# Side-chain edits in a minibinder against a Streptomyces DUF1707 protein

The target is a DUF1707 domain-containing protein from Streptomyces.

Target sequence: MADEQDVPTERGLLRVSDAEREAAAGRLQAAVGEGRLSLEELDRRVAALYAARTRGEMEAVTADLPVEATPKSLRIHRVKSLSRIDGRWQVPAVLTVDCYDALVRLDFRQAAFVHPEVRIELSATKSLLRLRLPPGAVVDANGLVFHKAFVRNRVRPAKGVPGGARFVVTGQLVKGMLILR

Starting minibinder: SDAEAAMQAFIEAFMDAMEELVDEYDEIAAEAEDGDDDDSRRRKQLLYLKIRFLMDIFYKIIFGNQ

This is the structural model for those sequences.
Amino acid sequence: MADEQDVPTERGLLRVSDAEREAAAGRLQAAVGEGRLSLEELDRRVAALYAARTRGEMEAVTADLPVEATPKSLRIHRVKSLSRIDGRWQVPAVLTVDCYDALVRLDFRQAAFVHPEVRIELSATKSLLRLRLPPGAVVDANGLVFHKAFVRNRVRPAKGVPGGARFVVTGQLVKGMLILR
Amino acid sequence: SDAEAAMQAFIEAFMDAMEELVDEYDEIAAEAEDGDDDDSRRRKQLLYLKIRFLMDIFYKIIFGNQ
């Protein structure tokens, strides 16, 4: 029984996740270290970033920065909740998903890939996870351990399409489902 | 064996049904583009609880009450 509301009050394709906001903050900090932004400008942009409610507003804050400032890792932690990441989000090299009794959807079809390989480290219990992968993606889930869980992998190499991002899925899935498509 | 094939067919059908429920959830979220209203939030909550309930029943059928 969910006895507290931990579900965001508003949801939609225009909303920014906490993880996306944290990643953008990292890009701003890196830009200061690279001499692209002053500390005064960083302060203003961080304030704008945390006031942004839509992806368009967030992307405008970092639009003039190089994509190589994308953070190396992202952690998603969800309990008794519903989560969605989709649209033009920045995909880190390592994505850690730790969830319990949750519905998690990650849609990579419009995402920005800076790294040729994306490692997805799962620690999921009583959860349903669906990953939507772009055309040409290759998935290696040999490192994923299942206990009372099911994996459906409908990802196929696209003939005639140059190699896309490589996804390596590891960790464990207990009493849940993983759908890769 | 026939029993193993029947069990695999059941698991595949259940996963098809779950994927359809997730797609239904996505459709509700897309319809709320101007913001969440009470009806959309209630529908998503009920669908989420249905998914959880069905998963629990499925695991009890396949693995027993554990």

All structures and binding outcomes here are computed predictions, not measurements.

## I11->V, F14->L, M55->R and F63->Y

The starting design is the first baseline, and this mutant edits both of its helices. Binder I11 rests on target F150, F14 grazes target M177, M55 lies against target L128 and G176, and F63 meets target K148 and F150.

With these edits, the mutant is predicted to be a worse binder, and the baseline stays. No reliable bound structure emerges. A charged arginine may be unwelcome beside target L128, but its effect cannot be separated from the others.

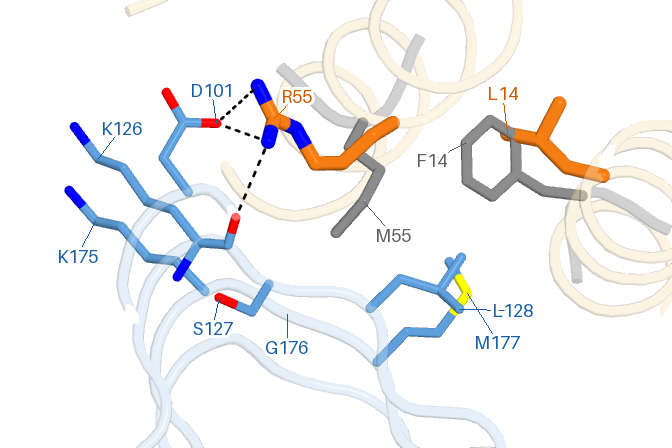
M55->R and F14->L near target L128, G176 and M177, with old side chains gray, new ones orange and target residues blue. In every panel, a dashed line is a polar contact in that particular model; only those that persist from model to model count as bonds in the text.

## M55->L

Binder M55, which touches target L128 and G176 from helix 2, becomes a branched leucine.

Evaluated for its effect on binding, the edit is predicted to be neutral, and it is not kept. L55 settles against target M177 instead, while binder I62 gains contact with target F150 and binder Y59 loses it. One set of nonpolar contacts apparently substitutes for another.

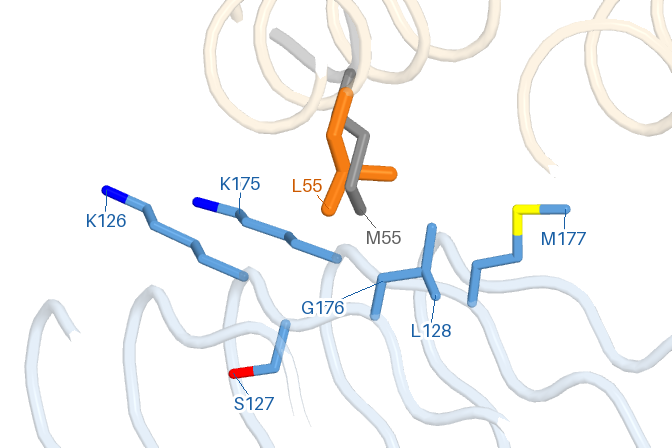
M55->L beside target L128, G176 and M177.

## D23->Y

In helix 1, binder D23 forms salt bridges with target R130 and R132. Tyrosine replaces its charge with an aromatic ring.

The D23->Y mutant is expected to bind about as strongly as the baseline, which stands. Y23 finds no lasting contact with the target, so these bridges appear dispensable, perhaps because neighboring binder acids still face the same basic patch.

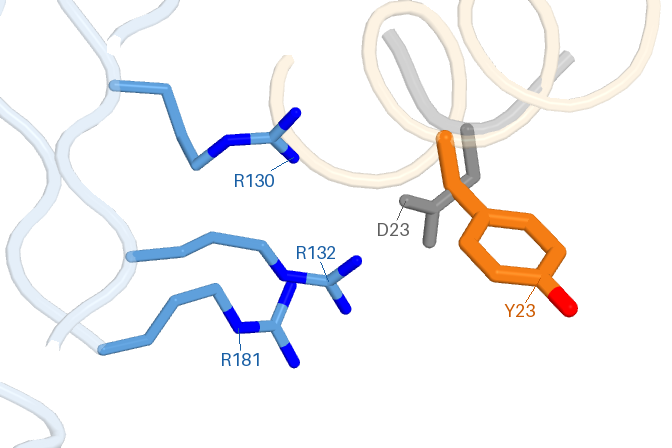
D23->Y with target R130, R132 and R181.

## E19->Y

One helical turn earlier, binder E19 pairs with target R152, R154 and R181 and leans on target I179.

When tyrosine takes its place, predicted affinity falls, and the edit is dropped. The mutant cannot be placed on the target with confidence. A likely reason is that a bulky, neutral ring cannot balance the charge of clustered arginines as a carboxylate does.

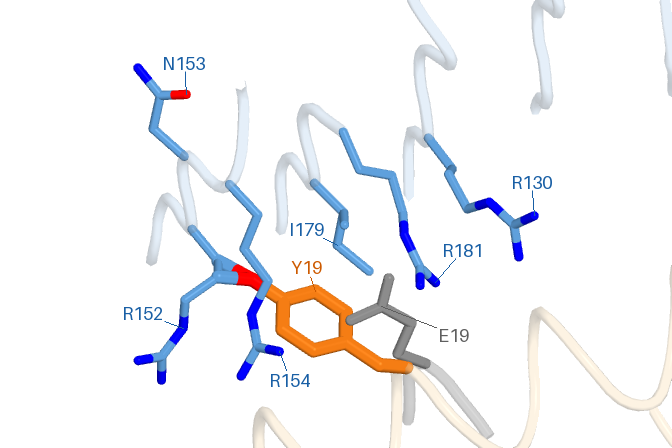
E19->Y among target R152, R154, I179 and R181.

## F14->M, E19->M, R41->H and R52->G

Binder E19 engages the target's arginine cluster, and binder R52 forms a salt bridge with target D101. Binder F14 only brushes target M177, while binder R41 has no stable partner across the interface.

Carrying these edits, the binder is predicted to attach far less firmly, so the baseline remains. No dependable structure of the complex is available. Losing charge pairs on both helices is a plausible cause, and glycine may also loosen helix 2.

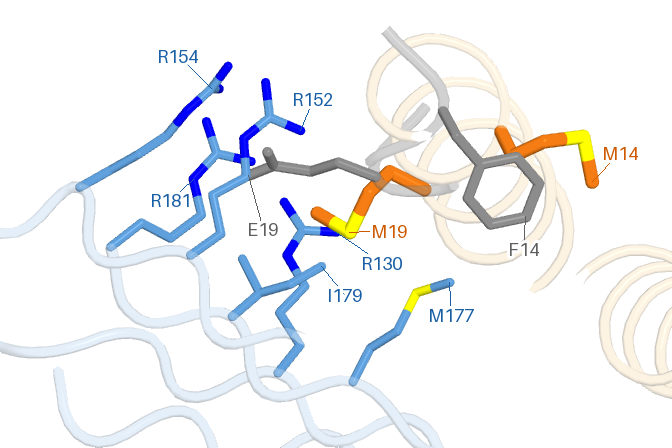
E19->M and F14->M near target R152, R154, M177 and R181.

## M18->F, E19->R, D26->S and F58->V

Binder M18 sits on target L128 and M177, and binder F58 on target F150. Of the binder's acids, E19 bridges to target R152, R154 and R181, and D26 to target R105 and R130.

Computed affinity worsens sharply, and none of the edits is kept. The binding geometry is uncertain. R19 would bring positive charge to the target's arginines just as S26 removes another acid, which suggests an electrostatic penalty, though altered packing may contribute.

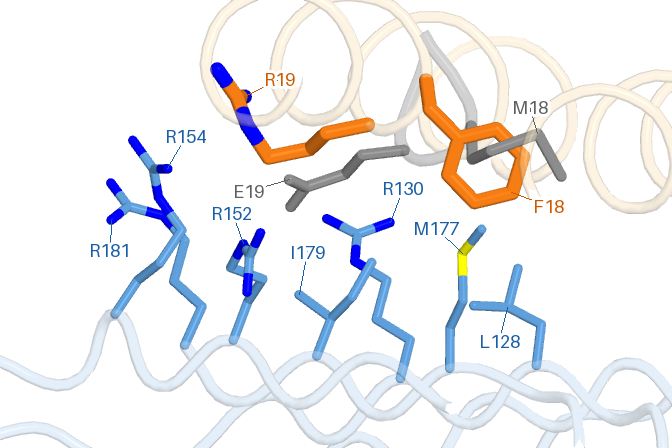
E19->R and M18->F near target L128, R152, R154, M177 and R181.

## Y48->N

Binder Y48 covers target S81, L82 and L103 and hydrogen-bonds to the target backbone at S81 and D101. Asparagine is much smaller.

The prediction for Y48->N is a neutral change, and the baseline keeps its tyrosine. N48 touches only target L82, but binder D26 gains a salt bridge to target R84, and binder R52 reaches target K80. Such adjustments may offset the loss, or the tyrosine's hydrogen bonds may be worth little.

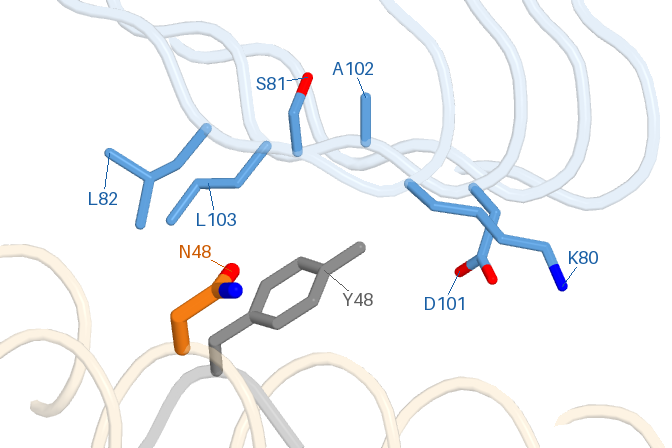
Y48->N beside target S81, L82, D101 and L103.

## D16->E

Binder D16 pairs with target R152 and R154. Glutamate carries the same charge on a longer chain.

The computed verdict on binding is neutral, and the edit is set aside. E16 retains only the bridge to target R152, suggesting that extra reach offers nothing here.

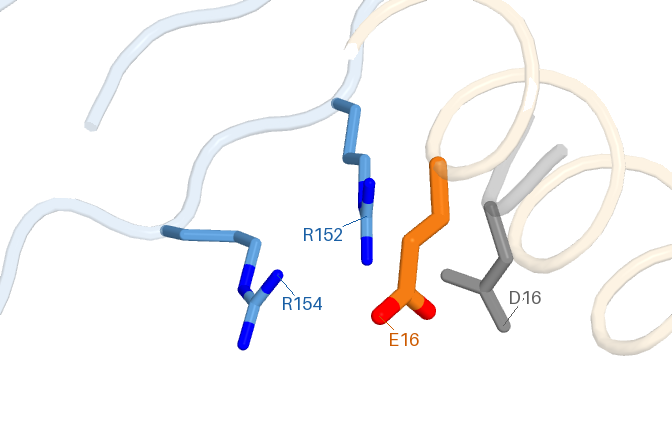
D16->E with target R152 and R154.

## E12->Q

Binder E12 meets target R152 through a salt bridge and a backbone hydrogen bond. Glutamine has a similar shape without the charge.

The E12->Q mutant is predicted to bind more strongly and becomes the baseline. Q12 hydrogen-bonds to target R152, while binder D23 loses its bridge to target R132. These contacts do not explain the gain.

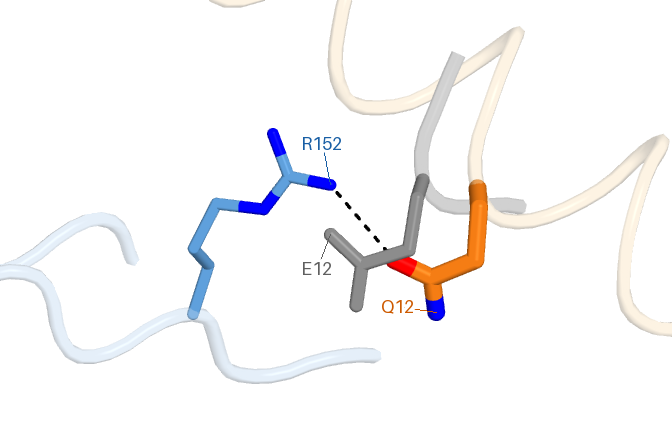
E12->Q beside target R152.

## V22->I

In the baseline carrying Q12, binder V22 rests against target L128 and R130. Isoleucine adds a carbon.

With the binder so modified, modelled affinity holds steady, and valine stays. I22 also reaches target L103 and R105, but the broader contact seems to add little to what valine supplies.

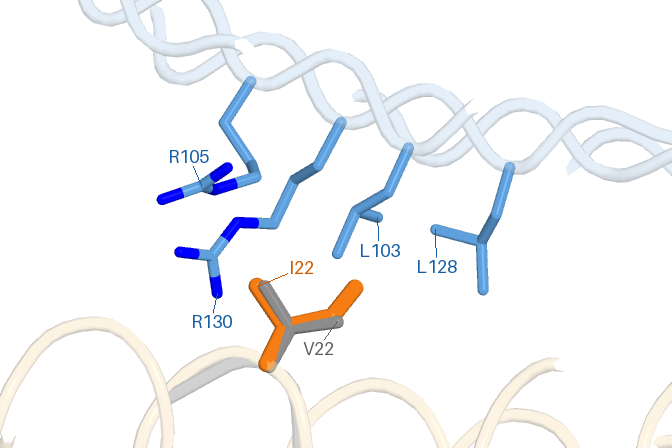
V22->I near target L103, R105, L128 and R130, with the old binder superimposed on the new pose.

## A29->D

Binder A29, late in helix 1, scarcely reaches target R84. Aspartate gives the position a negative charge.

Carrying A29->D, the binder is expected to attach more firmly, and the edit joins Q12 in the baseline. D29 lies against target R84 and forms salt bridges with it and target R105. The gain probably comes from extending the helix's acidic stripe to arginines with which alanine cannot pair.

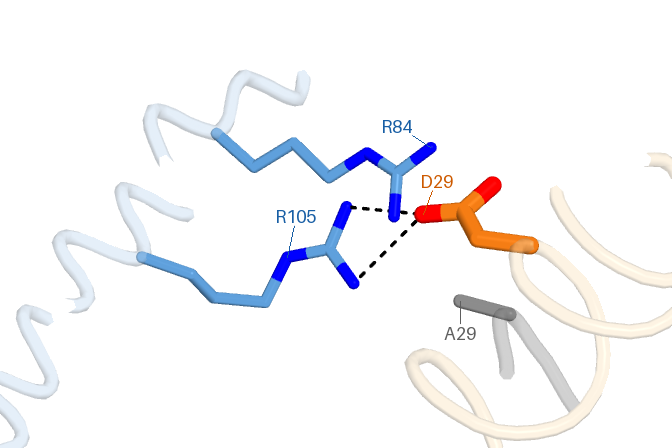
A29->D with target R84 and R105.

## E33->R, Y48->F, M55->L and Y59->V

Binder E33 lies in a loop, without a regular target contact. In helix 2, Y48 touches target K80, S81 and L82, M55 touches target L128 and G176, and Y59 touches target F150, K175 and G176. Both tyrosines also hydrogen-bond to the target backbone.

Predicted affinity improves, and all four edits enter the baseline. F48 adds target L103 to its contacts, L55 lies on target S127 and G176, and V59 keeps target K175, while R33 remains unengaged. Binder F14 and I62 now meet target F150. Better nonpolar packing may outweigh the lost hydrogen bonds, but no single edit can be credited, and M55->L alone is neutral in the starting design.

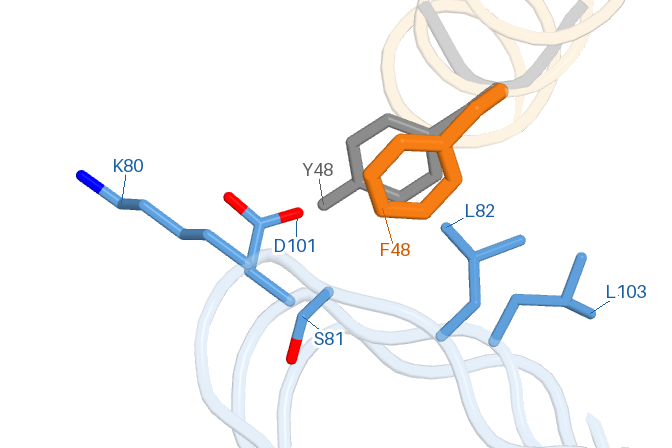
Y48->F among target K80, S81, L82, D101 and L103.

## D34->A

This edit removes the charge of binder D34, a loop residue with no persistent target contact.

The change is predicted to leave binding about the same, and it is not adopted. A34 likewise stays clear of the target. Salt bridges appear from binder R33 to target D86 and from binder D26 to target R132, without evident benefit.

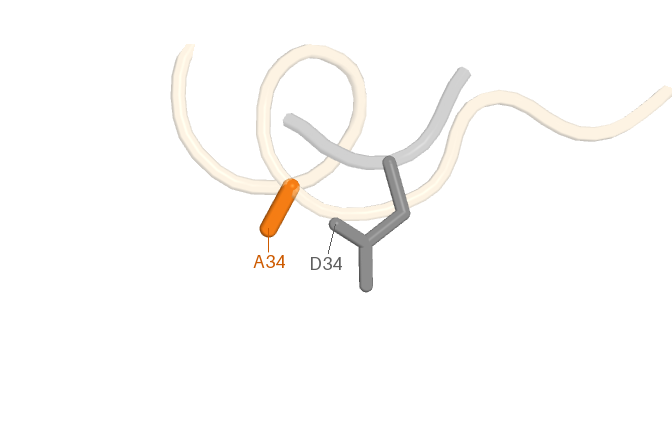
D34->A, with no target residue near enough to be drawn.

## F14->Y, M15->F, M18->A and Q66->N

Binder F14 touches target F150, M15 touches target R152 and M177, and M18 covers target L128 and M177. The binder's terminal Q66 only skims target K148 and K175.

Assessed together, the edits are predicted to be strongly unfavorable for binding, and the baseline holds. Y14 shifts to target M177, F15 spreads over target F150, V151, R152, M177 and I179, and A18 hardly reaches the surface. N66 remains marginal, and binder E19 loses its bridge to target R154. Bulk at position 15 beside a hollow at 18 may seat the helix poorly, although neither is tested alone.

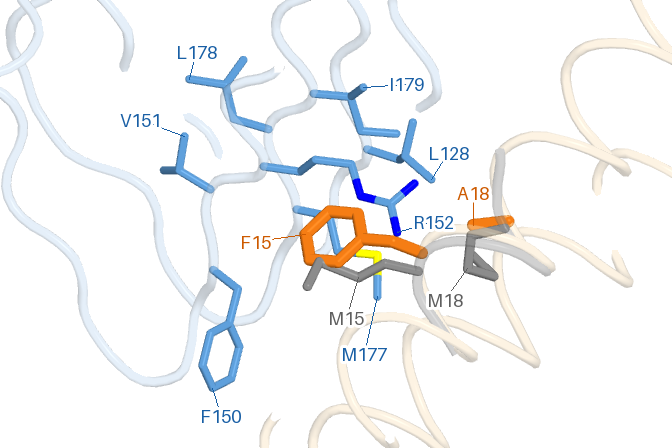
M15->F and M18->A against target L128, F150, R152, M177 and I179.

## D23->R, D26->W, F58->R and F63->Y

Binder D23 now pairs with target R130, R132 and R181, and binder D26 with target R105 and R130. Binder F58 and F63 both touch target F150, with F63 also on target K148 and A149.

This mutant is predicted to bind far less strongly and is discarded. Neither new arginine holds a target contact. W26 lies across target L82, R84, L103 and R105, and Y63 retains target K148 and F150. Removing acids and adding arginines probably works against so basic a surface, and losing the F58 ring may add to the cost.

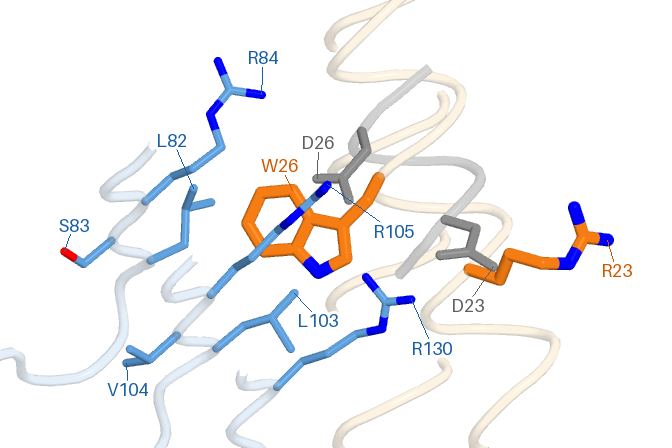
D26->W and D23->R near target L82, R84, L103, R105 and R130.

## D2->S and Q12->D

Binder D2 has no settled contact with the target, while binder Q12 hydrogen-bonds to target R152. Together the edits move a negative charge toward the interface.

Through this exchange, predicted affinity stays level, and the baseline is unchanged. D12 keeps the backbone hydrogen bond and restores a salt bridge to target R152, but binder D29 loses its bridge to target R105. Charge alone therefore does not seem to decide what suits position 12.

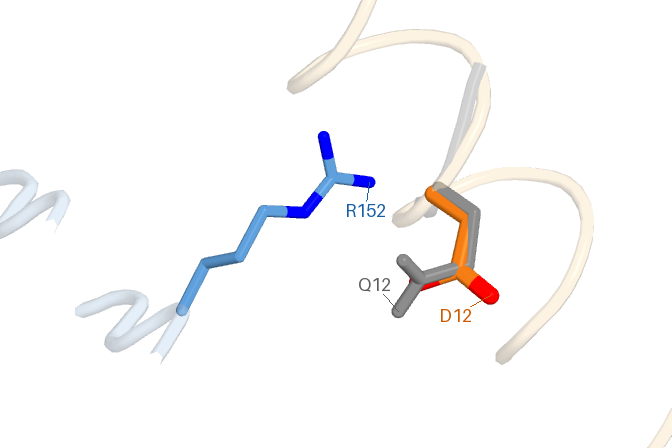
Q12->D beside target R152.

## Y25->I and N65->D

Binder Y25 lies against target L82 and R105. Binder N65, in the tail, makes only glancing contact with target K148.

With both edits, the binder is expected to hold the target more firmly, and this mutant becomes the baseline. I25 keeps target L82, and D65 forms a salt bridge with target K148. Elsewhere, binder D26 gains a bridge to target R132, K44 reaches target L82, and F48 reaches target A102. The new charge pair, a closer fit around the smaller residue, or both could be responsible.

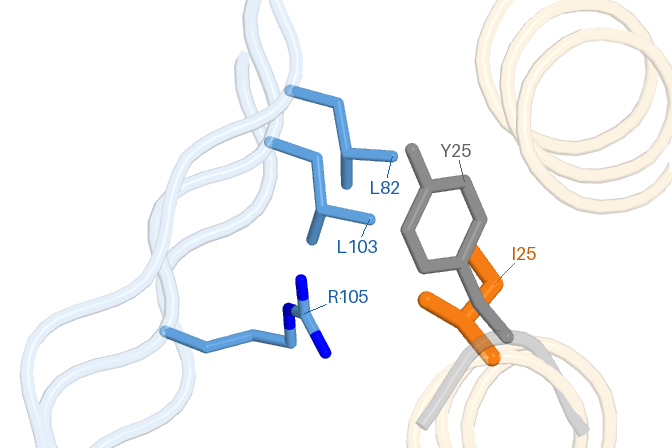
Y25->I with target L82, L103 and R105.

## D26->F

Binder D26 forms salt bridges with target R105, R130 and R132. Phenylalanine offers a broad nonpolar face instead.

Modelled affinity worsens, and aspartate stays. F26 stretches over target L82, S83, R84, L103, V104 and R105, but the position's salt bridges vanish, as does the one from binder D23 to target R132. Wider packing apparently cannot repay the lost charge pairing.

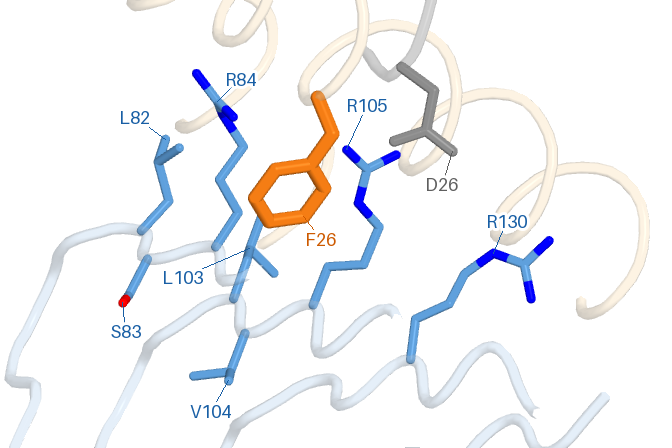
D26->F near target L82, R84, L103, R105 and R130.

## What the target wants from a binder

The best design carries E12->Q, Y25->I, A29->D, E33->R, Y48->F, M55->L, Y59->V and N65->D. It is predicted to bind far better than the starting design, and its interface is modelled with confidence.

Final sequence: SDAEAAMQAFIQAFMDAMEELVDEIDEIDAEARDGDDDDSRRRKQLLFLKIRFLLDIFVKIIFGDQ

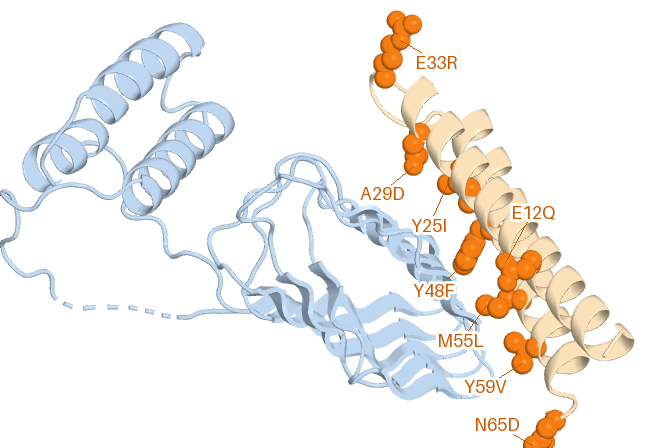
The final complex, with the target pale blue, the binder pale orange and side chains that differ from the start as orange spheres.

The predictions favor an acidic stripe on helix 1, where binder D16, E19, D23, D26 and D29 face the target's arginine-rich sheet. Single edits give the clearest support for acids at 19, 26 and 29. Position 16 accepts either acid, and 23 tolerates tyrosine. At 12, glutamine does better than glutamate, while aspartate, accompanied by D2->S, matches glutamine. An acid at 65, opposite target K148, belongs to a favorable pair of edits.

Beside the stripe, the predictions favor nonpolar packing. Binder M15, M18 and V22 cover the patch around target L128 and M177. Binder I11, F14, L55, V59, I62 and F63 surround target F150, and binder I25 and F48 meet target L82. Hydrogen-bonding tyrosines at binder positions 48 and 59 appear unnecessary.

The predictions disfavor aromatic rings in place of the acids at 19 and 26. On the less direct evidence of combined edits, they also disfavor arginine at 19, 23, 55 or 58, loss of binder R52 opposite target D101, and a larger residue at 15 with a smaller one at 18. Across these mutants, touching more of the target is a poor guide to predicted affinity, especially when it costs a well-placed acid.